# Supplementary Note: Paired Substitutions in a Minibinder against an Archaeal ParB/Sulfiredoxin Domain-Containing Protein

The target is a ParB/Sulfiredoxin domain-containing protein from Archaea.

Target sequence: MERASPSKASKLKIALEGLHDVKIRGRTGKIPIENLMPTQKMIYADELQGREYEIKKGLAEPIIVIKKKDYHVLIDGHHRVIAALRLGIKELDAHILEMDRDVELGIEKTAREQGLRTPDDIEIIDYAHHPLVEITTRLLKRNENASDTR

Starting binder sequence: MLKELKELFKSAKNDKERSEVLLEIAFKILISQGLSKKDAKKFIEENFEELYESYIEKESEELKKEFKSEEDFLEAFAIQFAKLIASKEDFKQ

Computed backbone of the complex, before any changes:
């Protein structure tokens, strides 16, 4: 059950293009974890366990990053990055999105102000889910209940 | 689109006007992800008020810690929403 999901990266590319009125080119490559700038200060232990399992089985999907001049902004895959570090892995496959002009992302600005520089600055939380995770989980469950799958 | 919607959000006079900007962002993201206009409006009508209230109320303390401006929150909301919708297709394949 290997899932390369170019559709997730392509869908995020399209959304980001519309959101910021830019054109984005995508490519794949390997990114050293130390060169990633995180945009989440906290991750959750229960999600982390799943990502560690996926990495051990060779099932982990590539992370998604936005290329900057000297670094890469991590957009999706914070749990996979920390799981990889805990397993002694130093680089990850990535979908690399490059915008056709320099756009400072608000999440990037916020992360910088919080002192996030590398993935080592991410905290692992083993208690209740972050409100954003809770909201998105409820939305997914409500959408499933409205469909024929339930 | 975010640049214009950030200006509208910043100039909004009340929570109703702010929610209308969030609705517009969500609608445009759903369209970009392949939903028809009819289905996107239906999704919005069925879910948005609950999502907006839950997100805003629960995030007030987190906004003070993570997002120093409502404009940066707007972007974070849009990106998180896009990731949610994009991940839905990953579970189907």
């Amino acid at each position: 059950m290997e899932r390369a999901s170019p559709s997730k990266a392509s869908k995020l590319k399209i959304a980001l293009e519309g959101l910021h009125d830019v054109k984005i080119r995508g490519r794949t490559g390997k990114i050293p974890i130390e060169n990633l700038m995180p945009t989440q200060k906290m991750i959750y232990a229960d999600e982390l366990q799943g990502r560690e399992y996926e990495i051990k089985k060779g099932l982990a999907e590539p992370i998604i990053v936005i290329k900057k001049k000297d670094y890469h902004v991590l957009i999706d895959g914070h749990h996979r990055v920390i799981a990889a570090l805990r397993l002694g892995i130093k680089e990850l496959d990535a979908h690399i999105l490059e915008m056709d002009r320099d756009v400072e992302l608000g999440i990037e600005k916020t992360a910088r102000e919080q002192g996030l520089r590398t993935p080592d600055d991410i905290e692992i939380i083993d208690y209740a889910h972050h409100p954003l995770v809770e909201i998105t989980t409820r939305l997914l469950k409500r959408n499933e209940n409205a469909s024929d799958t339930r | 689109m975010l640049k214009e919607l950030k200006e509208l959000f910043k100039s909004a006079k009340n929570d109703k006007e702010r929610s209308e900007v969030l609705l517009e962002i969500a609608f445009k993201i759903l369209i970009s992800q392949g939903l028809s206009k009819k289905d996107a409006k239906k999704f919005i009508e069925e879910n948005f008020e609950e999502l907006y209230e839950s997100y805003i109320e629960k995030e007030s303390e987190e906004l003070k810690k993570e997002f120093k401006s409502e404009e940066d929150f707007l972007e974070a909301f849009a990106i998180q929403f896009a990731k949610l919708i994009a991940s839905k297709e990953d579970f189907k394949q």

The structures and effects described here are all computed: they are likely, but unverified, predictions from a structural model, and none has been measured.

## Round 1: Phe43 to Leu with Phe91 to Leu

Phe43 to Leu and Phe91 to Leu, tried together on the starting design, leave the modelled interaction about as strong as before, so the starting design remains the parent. In the parent, Phe43 on binder helix 3 rests against target Leu139 and Asn143; Leu43 has no steady contact there. Residue 91, on helix 5, touches nothing on the target in either form. Leucine is smaller than phenylalanine and has no aromatic ring, which may be why the contact at 43 goes, apparently at little cost.

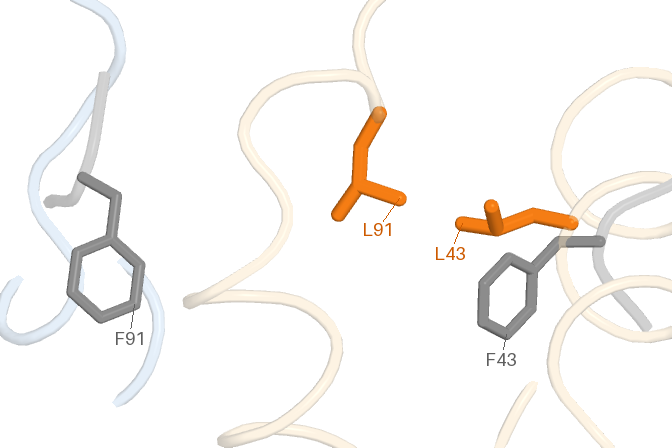
Close-up of Phe43 to Leu and Phe91 to Leu, with the old side chains in gray and the new ones in orange; no target residue (these would be blue) is close enough to be drawn. Only one of the repeated predictions is pictured each time, with dashes for its possible hydrogen bonds; the text follows the consensus of the predictions, so the two can differ.

## Round 2: Glu75 to His with Phe91 to Tyr

With Glu75 to His and Phe91 to Tyr, the design is expected to be a far weaker binder, and the parent stays. Glu75, on helix 5, hydrogen-bonds to target His20 and to the backbone of Gly106 and Ile107, and lies against His20 and Leu105. In the variant the model finds no dependable placement for the binder, so no new contacts can be read. Histidine lacks glutamate's negative charge, a probable handicap beside His20. Phe91 has no target contact to lose, but the two changes are not separated.

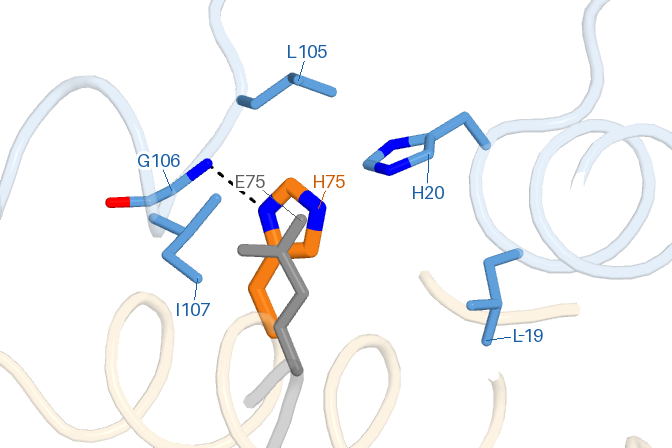
Close-up of Glu75 to His, with target residues Leu19, His20, Leu105, Gly106 and Ile107.

## Round 3: Glu50 to Ala with Ala86 to Pro

Glu50 to Ala plus Ala86 to Pro ranks level with the parent, which is kept. On helix 3, Glu50 forms a salt bridge with target Arg142; Ala50 has no charge to offer and instead sits against Arg138. On helix 5, Ala86 lies against Lys8 and Lys11, while Pro86 only grazes Lys11. Nearby, Lys83 picks up a contact with Lys8, and the backbone of Ile85 bonds to Lys11. These gains may offset the losses, which include the contacts of Met1 with Gly18 and Asp21.

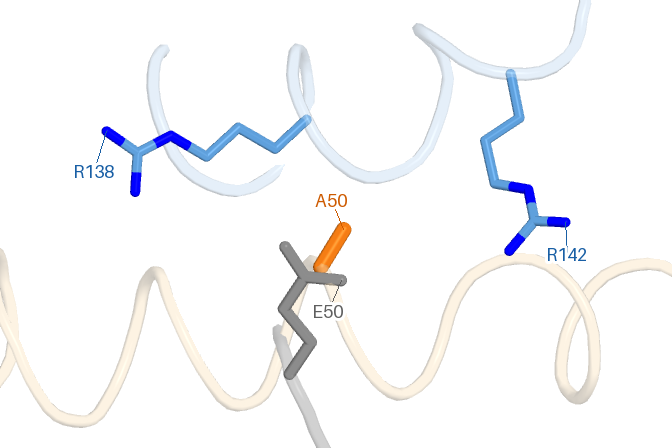
Close-up of Glu50 to Ala, with target residues Arg138 and Arg142.

## Round 4: Leu51 to Met with Ala76 to Trp

Replacing Leu51 with Met and Ala76 with Trp makes no real difference to the predicted ranking, and the parent carries on. Leu51, on helix 3, touches target Ile135 and Leu139; Met51 keeps only Leu139. Ala76, on helix 5, just brushes Ile107, whereas the large aromatic Trp76 reaches both Ile107 and Leu132. That added contact perhaps balances what disappears elsewhere, including the Glu50 salt bridge with Arg142.

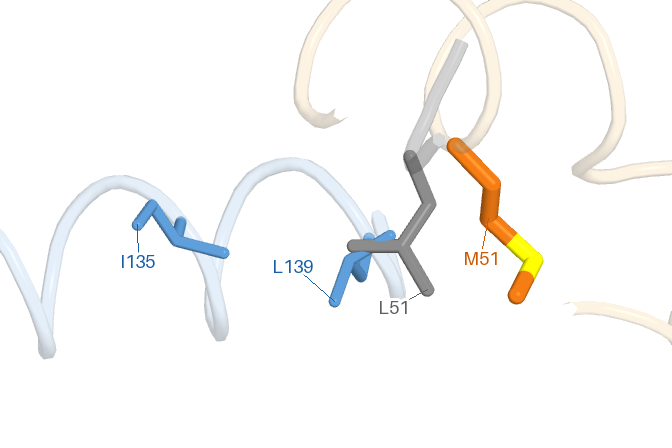
Close-up of Leu51 to Met, with target residues Ile135 and Leu139.

## Round 5: Glu75 to Leu with Ile79 to Met

Glu75 to Leu and Ile79 to Met together rank far worse, so the parent is unchanged. Both residues are on helix 5. Glu75 holds His20 and the backbone of Gly106 and Ile107, and Ile79 sits against Leu16 and Ile107. The model gives no reliable pose for the variant. Leucine can neither hydrogen-bond nor carry charge, so it probably cannot replace Glu75, though Met79 may contribute to the loss.

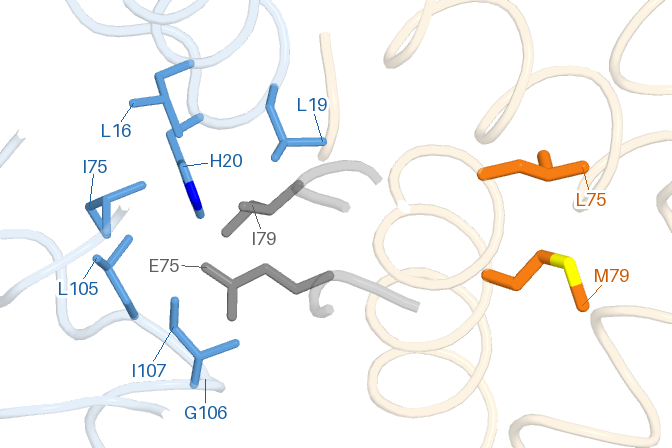
Close-up of Glu75 to Leu and Ile79 to Met, the variant laid onto the earlier design's pose, with target residues Leu16, Leu19, His20, Ile75, Leu105, Gly106 and Ile107.

## Round 6: Glu66 to Asp with Phe67 to Trp

Glu66 to Asp with Phe67 to Trp is expected to bind about as well as the parent, which is retained. Glu66, on helix 4, lightly touches Thr110, Gln114 and His130; the shorter Asp66 reaches only Thr110. Phe67, in the following loop, rests on Thr110, but Trp67 finds no steady partner. The binder shifts, and Gln33, Ala82 and Ile85 gain contacts with Ile14, Leu12 and Lys11 as backbone bonds from Met1 and Leu2 are lost. This exchange may explain the even result.

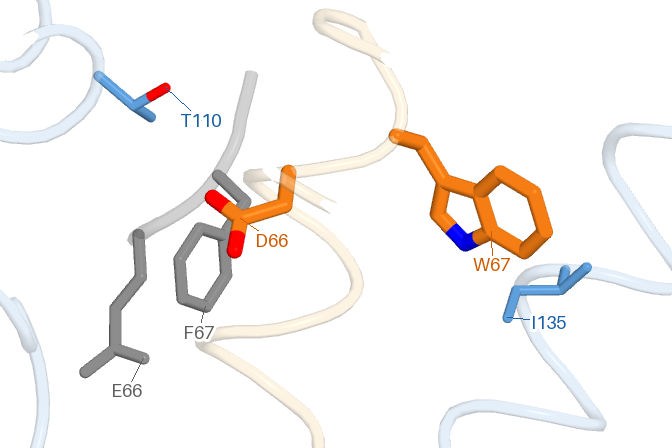
Close-up of Glu66 to Asp and Phe67 to Trp, the old binder laid onto the new pose, with target residues Thr110 and Ile135.

## Round 7: Glu66 to Arg with Asp90 to Leu

Changing Glu66 to Arg and Asp90 to Leu yields a modelled interaction of similar strength, and the parent holds. Arg66 reverses the charge, yet it still only skims the target, at Thr39, Thr110 and Gln114. Asp90, near the end of helix 5, has a faint contact with Lys8 that Leu90 lacks. Contacts this light probably leave little to gain or lose.

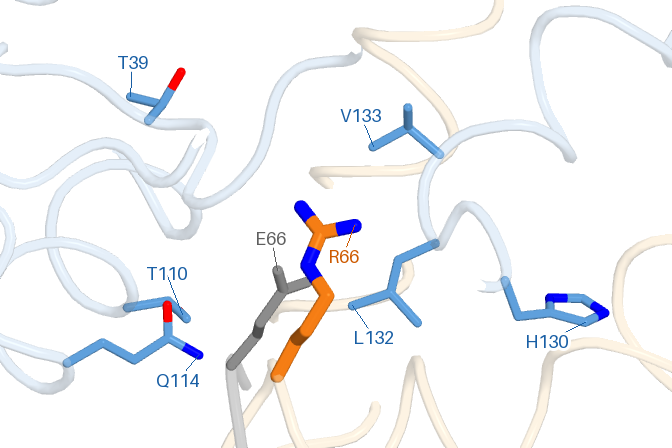
Close-up of Glu66 to Arg, with target residues Thr39, Thr110, Gln114, His130, Leu132 and Val133.

## Round 8: Ser32 to Arg with Glu75 to Leu

The pair Ser32 to Arg and Glu75 to Leu is predicted to be a far weaker binder than the parent, which stays in place. Ser32, on helix 2, lightly touches target Ile14 and Ala15, and Glu75 makes its bonds to His20, Gly106 and Ile107. No trustworthy pose emerges for the variant. Leu75 again removes polarity and charge, a likely cause, but a bulky charged Arg32 near Ile14 and Ala15 could also hurt.

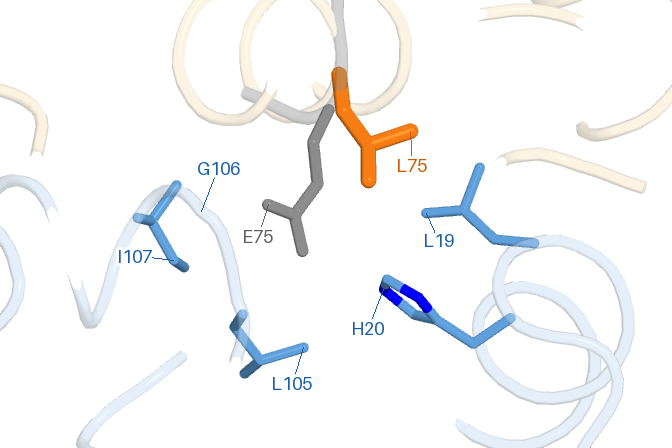
Close-up of Glu75 to Leu, the variant laid onto the earlier design's pose, with target residues Leu19, His20, Leu105, Gly106 and Ile107.

## Round 9: Ala78 to Phe with Lys83 to Gln

Ala78 to Phe and Lys83 to Gln give a weaker modelled interaction, and the parent is kept. On helix 5, the small Ala78 rests on target Leu19. Further along, Lys83 forms a salt bridge with Asp76, bonds to the backbone of Ile75 and touches Leu12. The variant's placement is uncertain. Glutamine has no charge with which to pair with Asp76, and phenylalanine may be too large for the space at 78; the round cannot say which matters more.

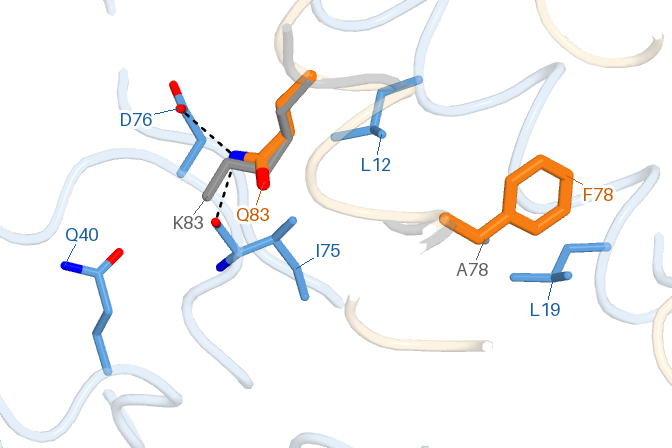
Close-up of Lys83 to Gln and Ala78 to Phe, with target residues Leu12, Leu19, Gln40, Ile75 and Asp76.

## Round 10: Leu2 to Met with Ala76 to Asp

Leu2 to Met together with Ala76 to Asp ranks worse, and the parent remains. Met2, in the N-terminal loop, keeps the backbone-to-backbone bond with target Leu19 and adds contact with His20. Asp76 now sits against Ile107, where a negative charge is probably poorly matched to an apolar side chain. Elsewhere, Glu75 loses its bond to the backbone of Ile107, and Asp72 ends up near the like-charged Glu113.

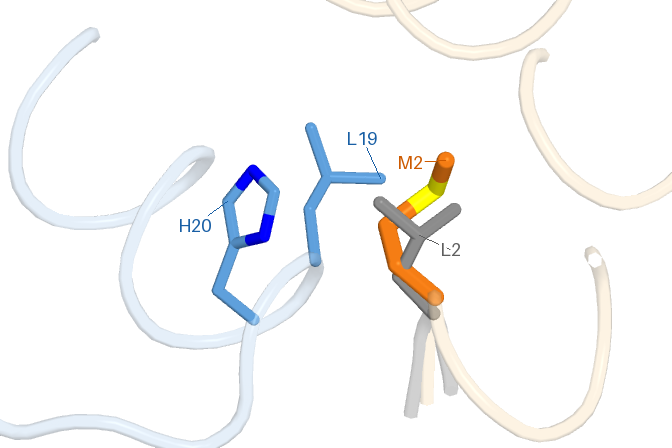
Close-up of Leu2 to Met, with target residues Leu19 and His20.

## Round 11: Asp72 to Ala with Gln93 to Glu

Asp72 to Ala and Gln93 to Glu produce a far stronger predicted binder, and this design becomes the new parent. Asp72, on helix 5, touches Gly106 and forms a salt bridge with Lys109. Ala72 gives up that bridge and rests on Gly106 and Ile107, where a small apolar side chain may suit the surface better. The binder shifts, bringing Gln33 to Ile14, Ile79 to Leu12 and Ala82 to Lys11, while the Glu50 salt bridge is lost. Residue 93 has no steady target contact before or after, but its share is not isolated.

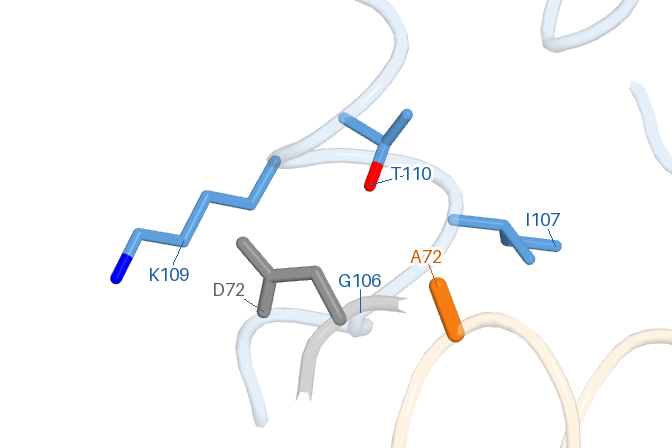
Close-up of Asp72 to Ala, with target residues Gly106, Ile107, Lys109 and Thr110.

## Round 12: Glu75 to Ser with Ser87 to Lys

On the new parent, Glu75 to Ser with Ser87 to Lys ranks far worse and is not carried forward. Glu75 here contacts Leu19, His20, Leu105 and Gly106, with its hydrogen bonds to His20, Gly106 and Ile107 intact. Ser87 has no steady target contact. The model cannot place the variant with confidence. Serine is polar but short and uncharged, so it probably cannot span what glutamate does; Lys87 remains a possible contributor.

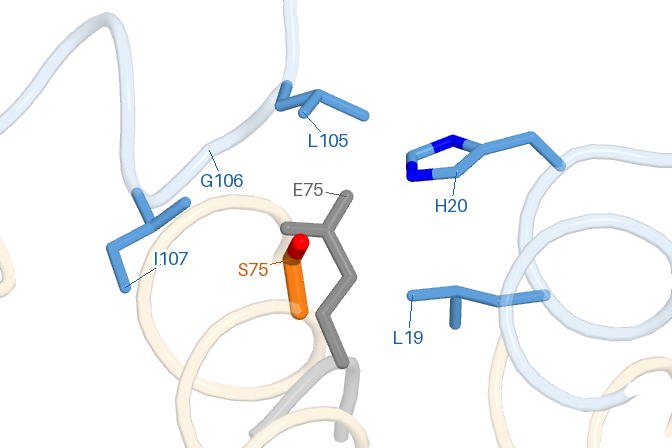
Close-up of Glu75 to Ser, with target residues Leu19, His20, Leu105, Gly106 and Ile107.

## Round 13: Leu51 to Ile with Gln80 to Leu

Leu51 to Ile and Gln80 to Leu leave the design ranking much the same, so the parent stands. Leu51 now only grazes target Leu139, and Ile51 has no steady contact at all. Residue 80, on helix 5, touches nothing consistently in either form. The pose moves and Glu75 loses its contact with Gly106, but with so little at stake at either changed position, an even result is unsurprising.

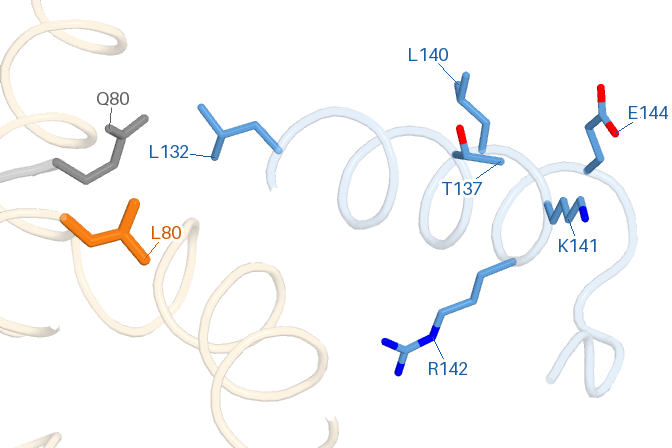
Close-up of Gln80 to Leu, with target residues Leu132, Thr137, Leu140, Lys141, Arg142 and Glu144.

## Round 14: Glu75 to Gln with Phe77 to Tyr

Glu75 to Gln and Phe77 to Tyr make the design a far weaker binder by prediction, and the parent is retained. Gln75 is the closest mimic of glutamate tried, similar in size and still polar, but without the charge. The model again settles on no reliable pose. This suggests that the negative charge itself matters beside His20, although Phe77, which has no steady target contact, changes at the same time.

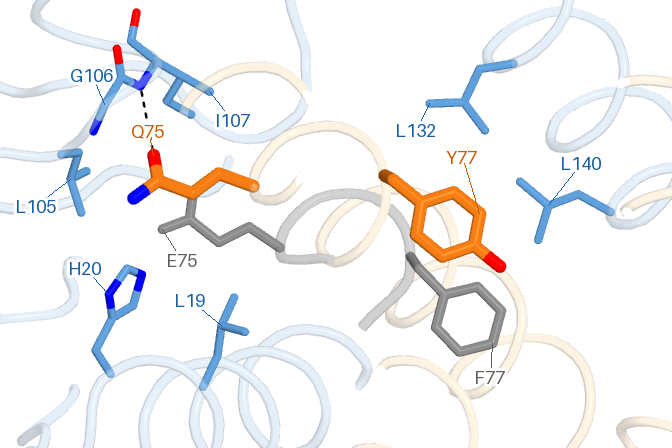
Close-up of Glu75 to Gln and Phe77 to Tyr, with target residues Leu19, His20, Leu105, Gly106, Ile107, Leu132 and Leu140.

## Round 15: Ser32 to Leu with Ala78 to Val

Ser32 to Leu with Ala78 to Val ranks better, and the pair is carried forward as the new parent. Ala78 only brushes target Ala15 and Leu19; Val78 sits firmly against both. Leu32 stays at the edge, lightly touching Ile14 and Gly18. A modest increase in apolar bulk probably suits this apolar patch, though the two changes are not tested apart and the pose also shifts.

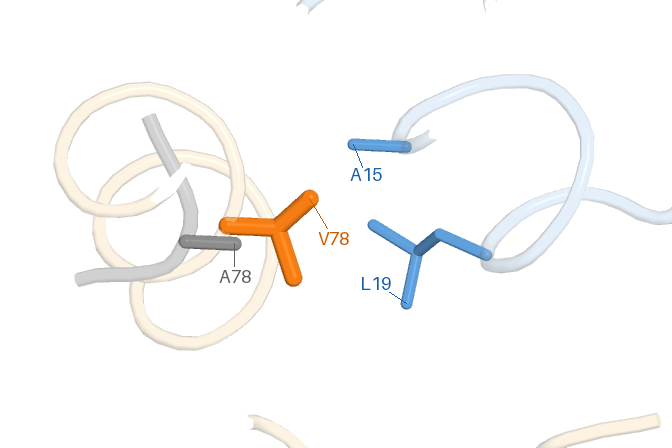
Close-up of Ala78 to Val, with target residues Ala15 and Leu19.

## Round 16: Glu49 to Asn with Ala86 to Pro

Glu49 to Asn and Ala86 to Pro weaken the modelled interaction, leaving the parent as it was. Residue 49, on helix 3, has no steady target contact in either form. Ala86 lies against Lys8, while Pro86 only skims Asn143. The binder moves: Val78 loses Ala15 and Ala82 loses Lys11, while Asn47, Glu59 and Leu74 gain contacts with Leu139, Pro131 and Leu19. Proline is a poor fit within a helix, which may underlie the shift.

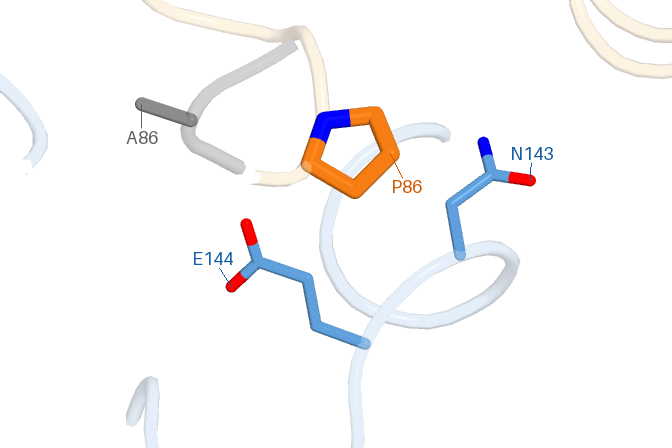
Close-up of Ala86 to Pro, the old binder laid onto the new pose, with target residues Asn143 and Glu144.

## Round 17: Ser11 to Lys with Lys37 to Glu

Ser11 to Lys and Lys37 to Glu are predicted to leave binding essentially unchanged, and the parent stays. Residue 11 is on helix 1 and residue 37 on helix 3, and neither has a steady target contact before or after. Although both changes alter charge, they probably lie too far from the target for it to count. The pose shifts, but the contacts do not show why.

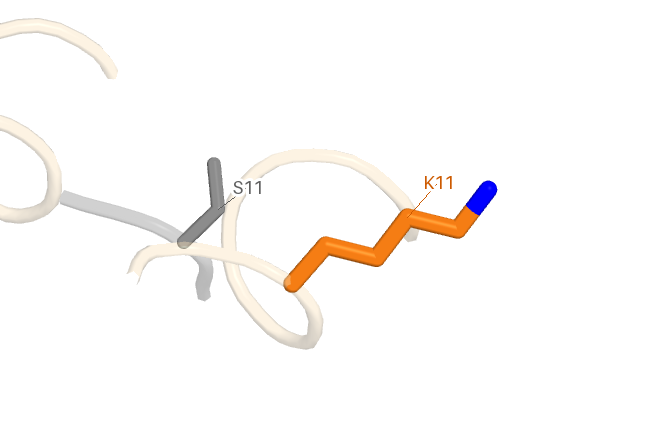
Close-up of Ser11 to Lys; no target residue is close enough to be drawn.

## Round 18: Leu35 to Phe with Lys38 to Glu

Leu35 to Phe with Lys38 to Glu ranks about equal to the parent, which is not replaced. Leu35 is in a loop and Lys38 on helix 3. Neither the added ring nor the reversed charge meets the target, which fits the flat result, and the accompanying shift in pose has no evident cause in the contacts.

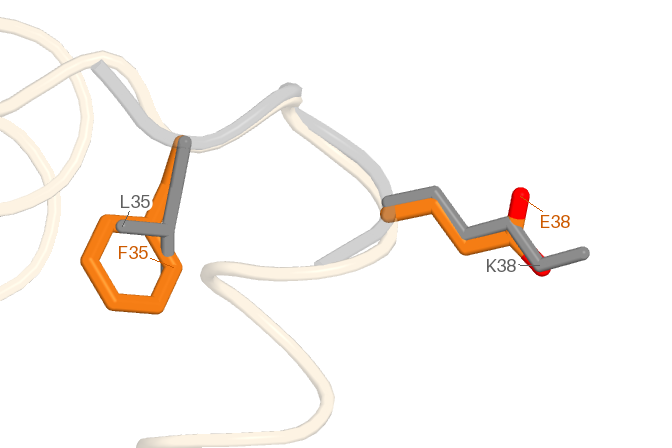
Close-up of Leu35 to Phe and Lys38 to Glu, the old binder laid onto the new pose; no target residue is close enough to be drawn.

## The best design

The best design is the parent set in Round 15. It carries Ser32 to Leu, Asp72 to Ala, Ala78 to Val and Gln93 to Glu, and is expected to be a far stronger binder than the starting design.

Best binder sequence: MLKELKELFKSAKNDKERSEVLLEIAFKILILQGLSKKDAKKFIEENFEELYESYIEKESEELKKEFKSEEAFLEAFVIQFAKLIASKEDFKE

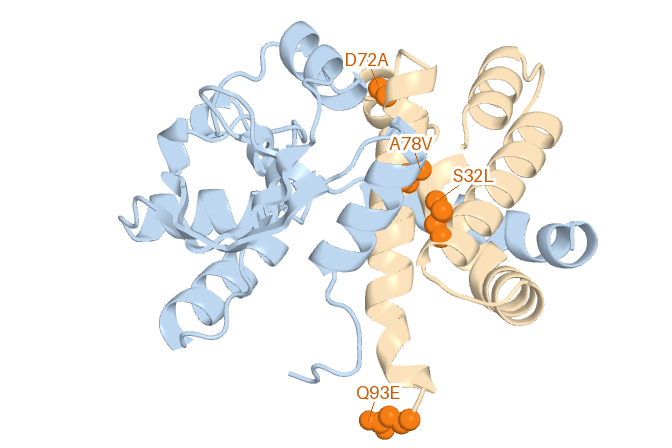
The whole complex, with the target in pale blue, the binder in pale orange and the side chains that differ from the start as orange spheres.

## What this target wants from a binder

The predictions favor a binder whose helix 5 carries most of the interface, supported by helix 2 and the N-terminus. Position 75 calls for glutamate, facing target His20 and the backbone of Gly106 and Ile107. His, Leu, Ser and Gln all rank far worse there, always alongside another change but with differing partners.

Position 83 appears to want a positive charge for Asp76, though Gln was tried only together with Phe78. Position 78 seems to favor modest apolar bulk against Ala15 and Leu19: Val came with a gain and Phe with a loss, each in a pair. Position 72 probably prefers a small apolar residue against Gly106 and Ile107, even at the cost of a salt bridge. At 76, near Ile107, Asp is best avoided, while Trp brings no gain. Proline at 86 is a risk, being neutral in one pairing and worse in another.

Gln33, which bonds to the backbone of Lys11, and Glu89, which forms a salt bridge with the same residue, belong to the best design's interface but were never varied. Positions 43, 51, 66 and 67 tolerate the changes tried, and the Glu50 salt bridge looks dispensable. Effort is better spent on helix 5 than on residues that never reach the target.